Student: Which surface of the target does this nanobody cover?

The target, a DUF306 domain-containing protein from Cereibacter changlensis: MTGMPYPKSVSVIRGEERLTGCGGDPLSLLQGDWQVTRLEGMPSSGLTLEVAGDRLAGRSACNRYTTALTLTGETLTVAAPAATRMACPAAAMQTEAAFSALLGRVSGFDLGSDGALLLLGEGKELLRATR

The starting nanobody, numbered sequentially rather than by an antibody scheme: QVQLVESGGGVVQTGDSLMLSCTVSGHIPSDSLMGWFRQTPRKQREFVAAIYRDDGFTIYGNSVKGRFTVSRDNAKNMVYLRMNSLKPEDTAVYFCAVRQSDFFSSFYTGKLVYWGQGTQVTVSS

This is the structural model for those sequences.
């Protein structure tokens, strides 16, 4: 088991979210704006995950990005992102590159007991985010 | 204090184009995301398109990419949706929405999200 939650239709309705999804759609658990707090176990800042329907967007350090989410069975796939290409300080560019590469390794997700979003791949937590 | 008013809806034929407008009254932060959602009676509200107020970066739903264009006029506090090559499945109530990016939880929690009342678009076959 990939650790990905697959809630029943009743459990997917939270808050006043008016975006896409149905009561049984696991993507509904991802909806909203998340701040990435850990990237491969290291504290991070300047990265957001903003999910509306099957669209993922946000900040990748100093750039904005957008991509598509696809959920097939229990497997979550993040498509290669489109992004702005502003020149950034070197540390921010390194963070952006690491984040972009990490998204391609994602294969699932989970919610921690504290409500944190975990993006999973290769049998481990790749990224942790809060909202 | 923030009010959104949509206009431009109507009845059109398959293949037609239509432009929706949304007037935003009140102050919104420069990094706000302004967008369009749509709803049919049997489905949850679907994301259509959005544009960042400050840098104009756009985001499109997969079902409308290539056919719809979102744009804004910051001087008039307006956001637009040009819909080309309309299909019957585009029939829906279209809602303007503004998400303030001051906090990361806005869409999920409903905080800092303002919605218009909606405008009906009907595409006949």
């Amino acid at each position: 088991m990939t650790g990905m939650p697959y809630p029943k239709s009743v459990s997917v309705i939270r808050g006043e979210e008016r975006l896409t999804g149905c009561g049984g759609d696991p993507l509904s658990l991802l909806q909203g704006d998340w701040q990435v707090t850990r990237l491969e176990g290291m504290p991070s800042s300047g990265l957001t995950l903003e999910v509306a329907g099957d669209r993922l967007a946000g900040r990748s350090a100093c750039n904005r990005y957008t991509t598509a989410l696809t959920l097939t069975g229990e497997t979550l796939t993040v498509a290669a992102p489109a992004a702005t290409r502003m020149a950034c300080p070197a540390a921010a560019m390194q963070t952006e590159a690491a984040f972009s590469a990490l998204l391609g390794r994602v294969s699932g997700f989970d919610l921690g007991s504290d409500g944190a979003l975990l993006l999973l791949g290769e049998g481990k937590e790749l990224l942790r985010a809060t909202r | 204090q923030v009010q959104l008013v949509e206009s431009g809806g109507g009845v059109v034929q398959t293949g037609d184009s239509l432009m929706l407008s949304c007037t935003v009254s009140g102050h919104i932060p420069s990094d706000s995301l302004m967008g369009w959602f749509r709803q049919t009676p049997r489905k949850q509200r679907e994301f259509v398109a959005a544009i960042y107020r400050d840098d104009g970066f756009t985001i499109y739903g997969n079902s409308v990419k290539g056919r719809f264009t979102v744009s804004r006029d910051n001087a008039k506090n307006m956001v637009y949706l040009r819909m080309n090559s309309l299909k019957p499945e585009d029939t829906a109530v279209y809602f303007c929405a503004v998400r303030q990016s001051d906090f990361f939880s806005s869409f999920y929690t409903g905080k800092l999200v303002y919605w218009g009342q909606g405008t009906q678009v009907t595409v006949s076959s």

Tutor: It covers a mostly strand-built face, with the target's R55 and R64 under CDR2 and its D33 under CDR3. All structures and binding effects here are computed, with no experimental test behind them. Each candidate is compared with the template, our best design so far.

Student: The binder's D31, in CDR1, grazes the target's R64. In the model, does D31->E tighten or loosen the complex?

Tutor: Neither, to speak of, so the template stays. The pose shifts, but the longer acid still only grazes R64.

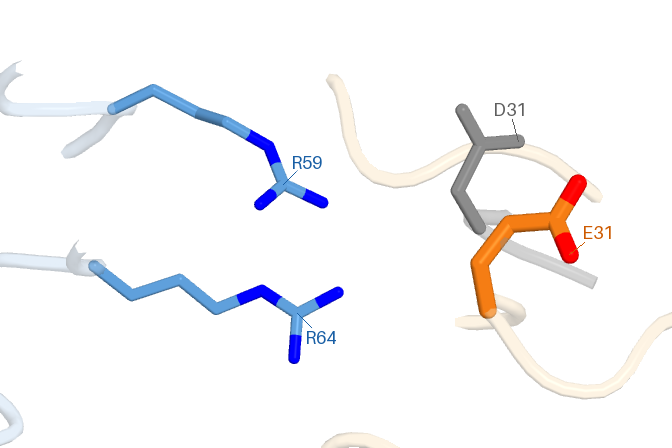
D31->E near the target's R59 and R64, with the old side chain gray, the new one orange and target residues blue. In every panel, a dashed line is a polar contact in that particular model; the text follows the consensus of the predictions, so the two can differ.

Student: The binder's Y52, in CDR2, packs against the target's R64. Does Y52->L compromise predicted recognition?

Tutor: Yes, severely, and no reliable pose emerges. A flat aromatic ring probably supports arginine in a way that branched leucine cannot.

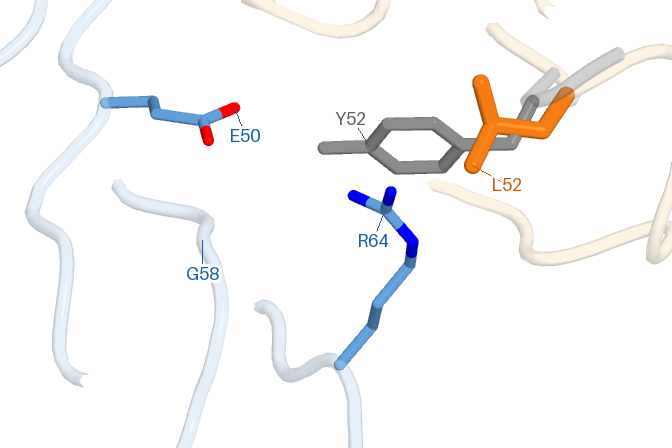
Y52->L with the target's E50, G58 and R64.

Student: Assess whether D31->N with F103->G damages predicted binding. D31 grazes the target's R64, and F103, in CDR3, grazes its D33.

Tutor: It doesn't; binding improves greatly, and this becomes the template. N31 has no steady contact, and G103 brushes D33 and E50. In a shifted pose, the binder's F104 backbone hydrogen-bonds to D33, and its S105 to the target's G32 and V51 backbone, though its I59 leaves A57 and T66. Losing the ring may let CDR3 settle closer, but neither change is tested alone.

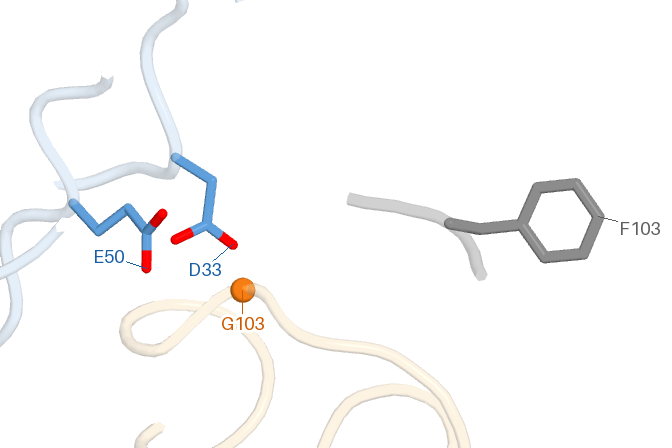
F103->G by the target's D33 and E50, with the old binder overlaid on the new pose.

Student: The binder's D55 forms a salt bridge with the target's R64, which its D102 grazes. Is D55->G with D102->E predicted to be better, worse or the same?

Tutor: Much worse, with no dependable pose. Losing the salt bridge is a plausible cause, though the longer acid at 102 may contribute.

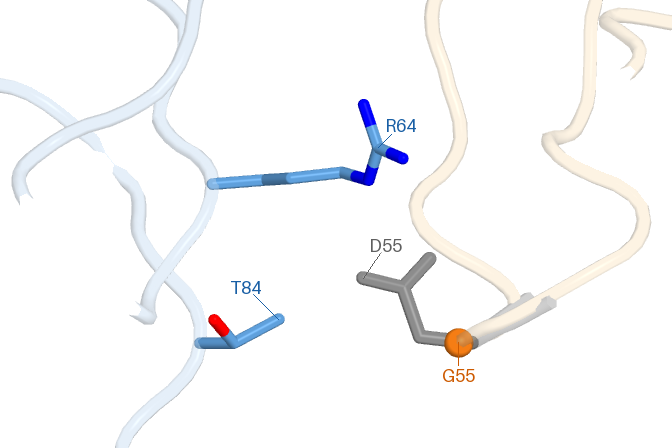
D55->G overlaid on the template's pose, with the target's R64 and T84.

Student: Neither R53 in CDR2 nor T109 in CDR3 steadily touches the target. Should I expect R53->W with T109->N to leave binding intact, or change it?

Tutor: Expect a change for the better, and both enter the template. Neither new residue makes steady contact, so contacts don't explain the gain.

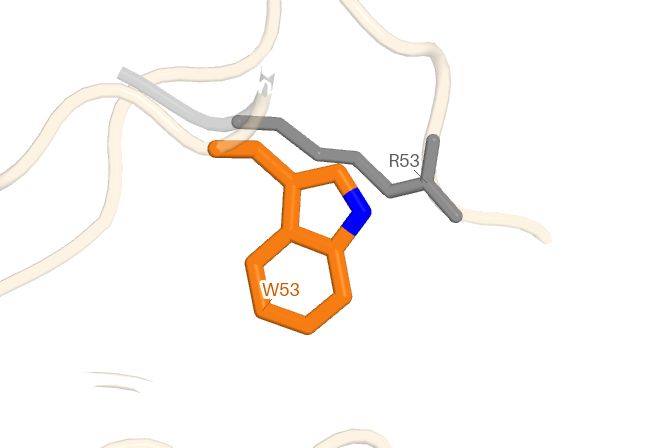
R53->W, with no target residue close enough to draw.

Student: The binder's W53 has no steady contact, and G103 brushes the target's D33 and E50. Any predicted penalty from W53->R with G103->W?

Tutor: Yes, a large one. R53 has no steady contact, while W103 packs on D33. The binder's S105 gains a hydrogen bond to D33 but loses those to G32 and V51, and F104 loses its backbone bond to D33. Bulk at 103 may unseat the loop, although the reversal at 53 could also cost something.

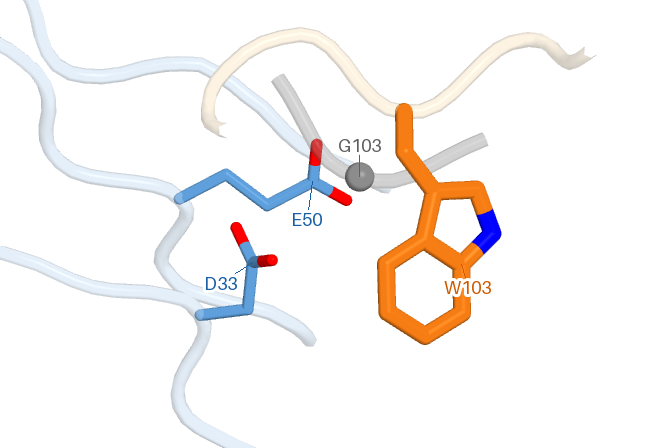
G103->W beside the target's D33 and E50.

Student: Y52 rests on the target's R64, while S105 nestles against its G32 and D33 and hydrogen-bonds to G32, D33 and V51. Does Y52->R with S105->I tighten or loosen the modelled complex?

Tutor: It loosens it drastically, leaving no credible pose. Arginine would face another positive charge, and isoleucine lacks serine's hydroxyl; either could be responsible.

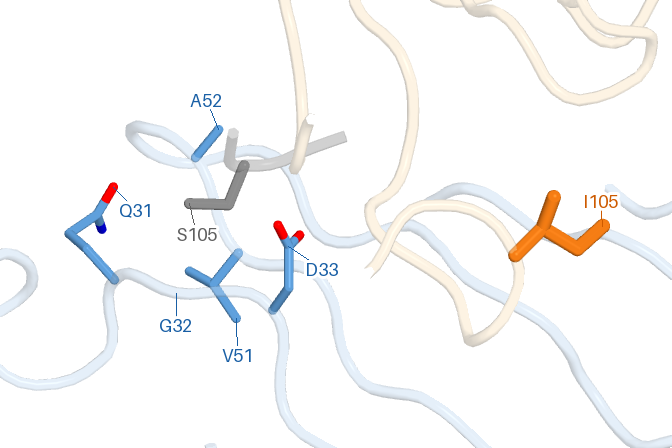
S105->I overlaid on the template's pose, near the target's G32, D33 and V51.

Student: The binder's Y108, in CDR3, now packs on the target's A52 and G53. Does Y108->V compromise predicted recognition?

Tutor: No, recognition improves, and V108 joins the template. Valine keeps the A52 contact, while the binder's F104 gains packing on E50 and its I59 regains T66. A smaller hydrophobic group may let these residues seat better.

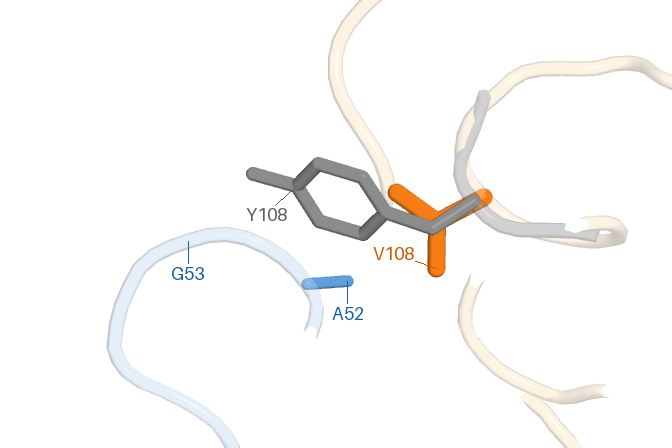
Y108->V beside the target's A52 and G53.

Student: The binder's S105 bonds to the target's G32, D33 and V51, and S106 to D33. Assess whether S105->T with S106->N damages modelled binding.

Tutor: It does; binding suffers. T105 packs against the site and bonds to D33, but the bonds to G32 and V51 vanish, and N106 has no steady contact. The binder's F104 also loses its D33 bond and E50 packing. Together, the larger residues seem to disturb a close fit.

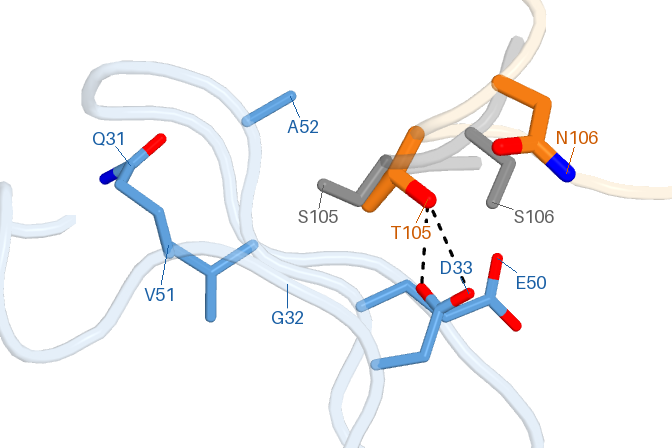
S105->T and S106->N near the target's G32, D33, E50 and V51.

Student: Given Y52's packing on the target's R64, is Y52->E predicted to be better, worse or the same?

Tutor: Far worse, although E52 both packs and forms a salt bridge with R64. The binder's N62 gains a hydrogen bond to R55, but its D54 loses its own bridge to R64, F57 leaves A83, and I59 leaves T66. The new acid may compete with D54 without replacing the ring's support.

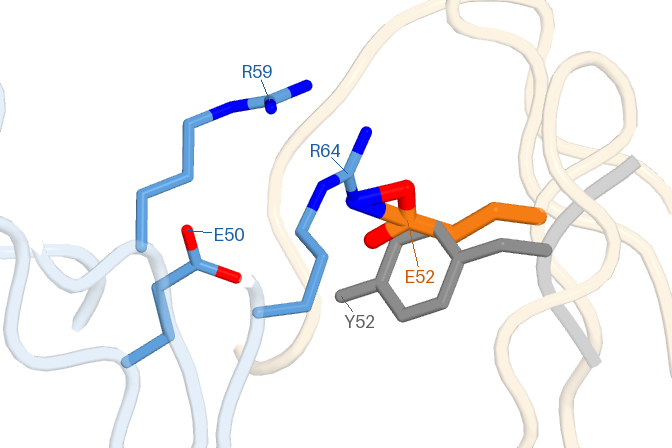
Y52->E with the target's E50, R59 and R64.

Student: F57, in CDR2, lies across the target's R64 to T66 and A82 to T84, and S105 bonds to G32, D33 and V51. Should I expect F57->G with S105->D to leave binding intact?

Tutor: Expect it to be much worse, with no trustworthy pose. Glycine removes a broad packing surface, and aspartate puts negative charge beside the target's D33. Their effects can't be separated.

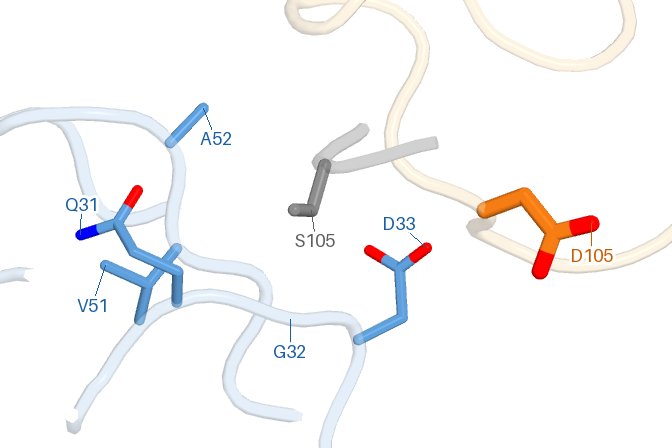
S105->D overlaid on the template's pose, near the target's G32, D33 and V51.

Student: S105 also uses its backbone to bond to the target's D33. Any predicted penalty from S105->P?

Tutor: Yes, a heavy one, and the model finds no convincing pose. Proline has neither a hydroxyl nor a backbone NH, so it probably breaks that hydrogen-bond network.

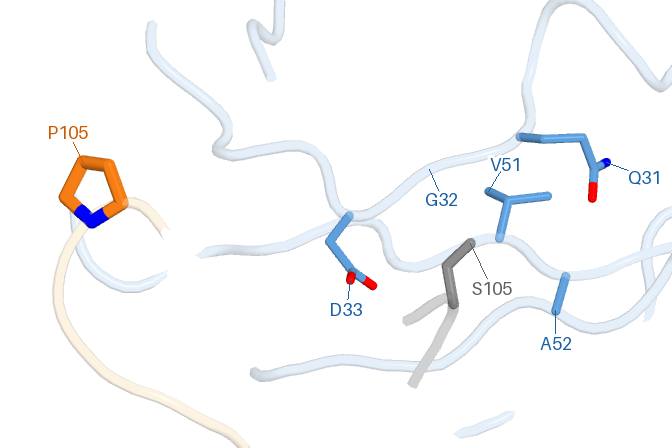
S105->P overlaid on the template's pose, near the target's G32, D33 and V51.

Student: The binder's D55 pairs with the target's R64. Does D55->S tighten or loosen the modelled complex?

Tutor: It loosens it greatly. Serine only skims R64, suggesting that a hydroxyl cannot stand in for the negative charge.

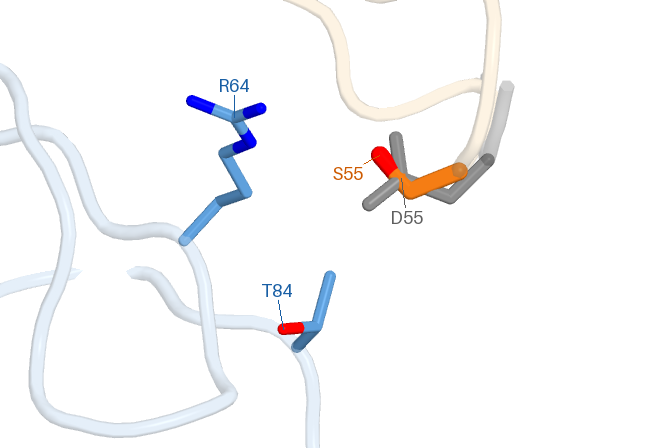
D55->S with the target's R64 and T84.

Student: Does D55->T, replacing that same salt-bridging acid, compromise predicted recognition?

Tutor: Yes, plainly, though less than serine does. Threonine lightly touches the target's R64 and T84; its methyl may recover a little packing, but the bridge is gone.

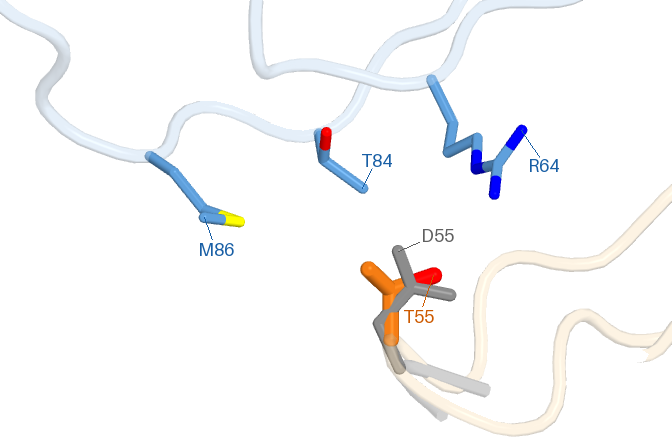
D55->T with the target's R64, T84 and M86.

Student: The binder's F104 packs on the target's E50, A52, R55 and A57, with backbone bonds to D33 and E50. Assess whether F104->D damages predicted binding.

Tutor: It does, badly, and no reliable pose remains. Aspartate gives up the ring's packing and brings an acid near E50, probably causing repulsion.

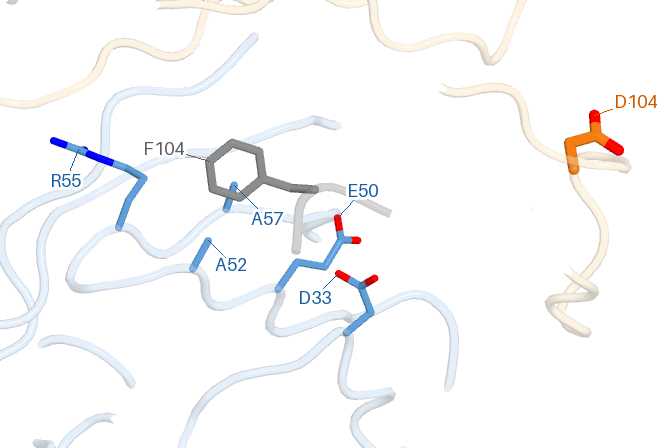
F104->D overlaid on the template's pose, with the target's D33, E50, A52, R55 and A57.

Student: Which design comes out best overall?

Tutor: The one carrying D31->N, R53->W, F103->G, Y108->V and T109->N. It is predicted to bind far better than the start, with a confidently modelled interface.

Its sequence: QVQLVESGGGVVQTGDSLMLSCTVSGHIPSNSLMGWFRQTPRKQREFVAAIYWDDGFTIYGNSVKGRFTVSRDNAKNMVYLRMNSLKPEDTAVYFCAVRQSDGFSSFVNGKLVYWGQGTQVTVSS

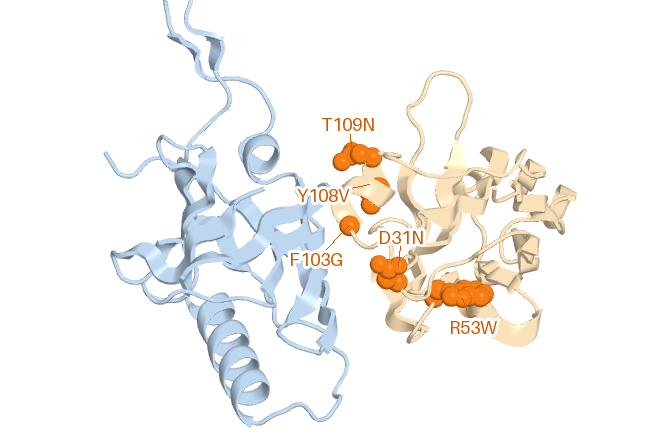
The final complex, with the target pale blue, the binder pale orange and side chains differing from the start as orange spheres.

Student: So what does this target want from a binder?

Tutor: Around the target's R64, the predictions favor an aromatic ring at binder position 52 and an acid at 55. The binder's D54 and D102 add salt bridges to R64, with D102 also reaching R59, and F57 supplies broad packing, though none of these three is tested alone.

Along the target's G32, D33 and E50 to A52, they favor a close-fitting CDR3: glycine at 103, phenylalanine at 104, small hydrogen-bonding serines at 105 and 106, and compact valine at 108. The evidence for 103 and 106 comes only from paired changes.

They argue against losing the ring at 52 or the charge at 55, putting proline at 105, and bringing acids or extra bulk into positions 103 to 106.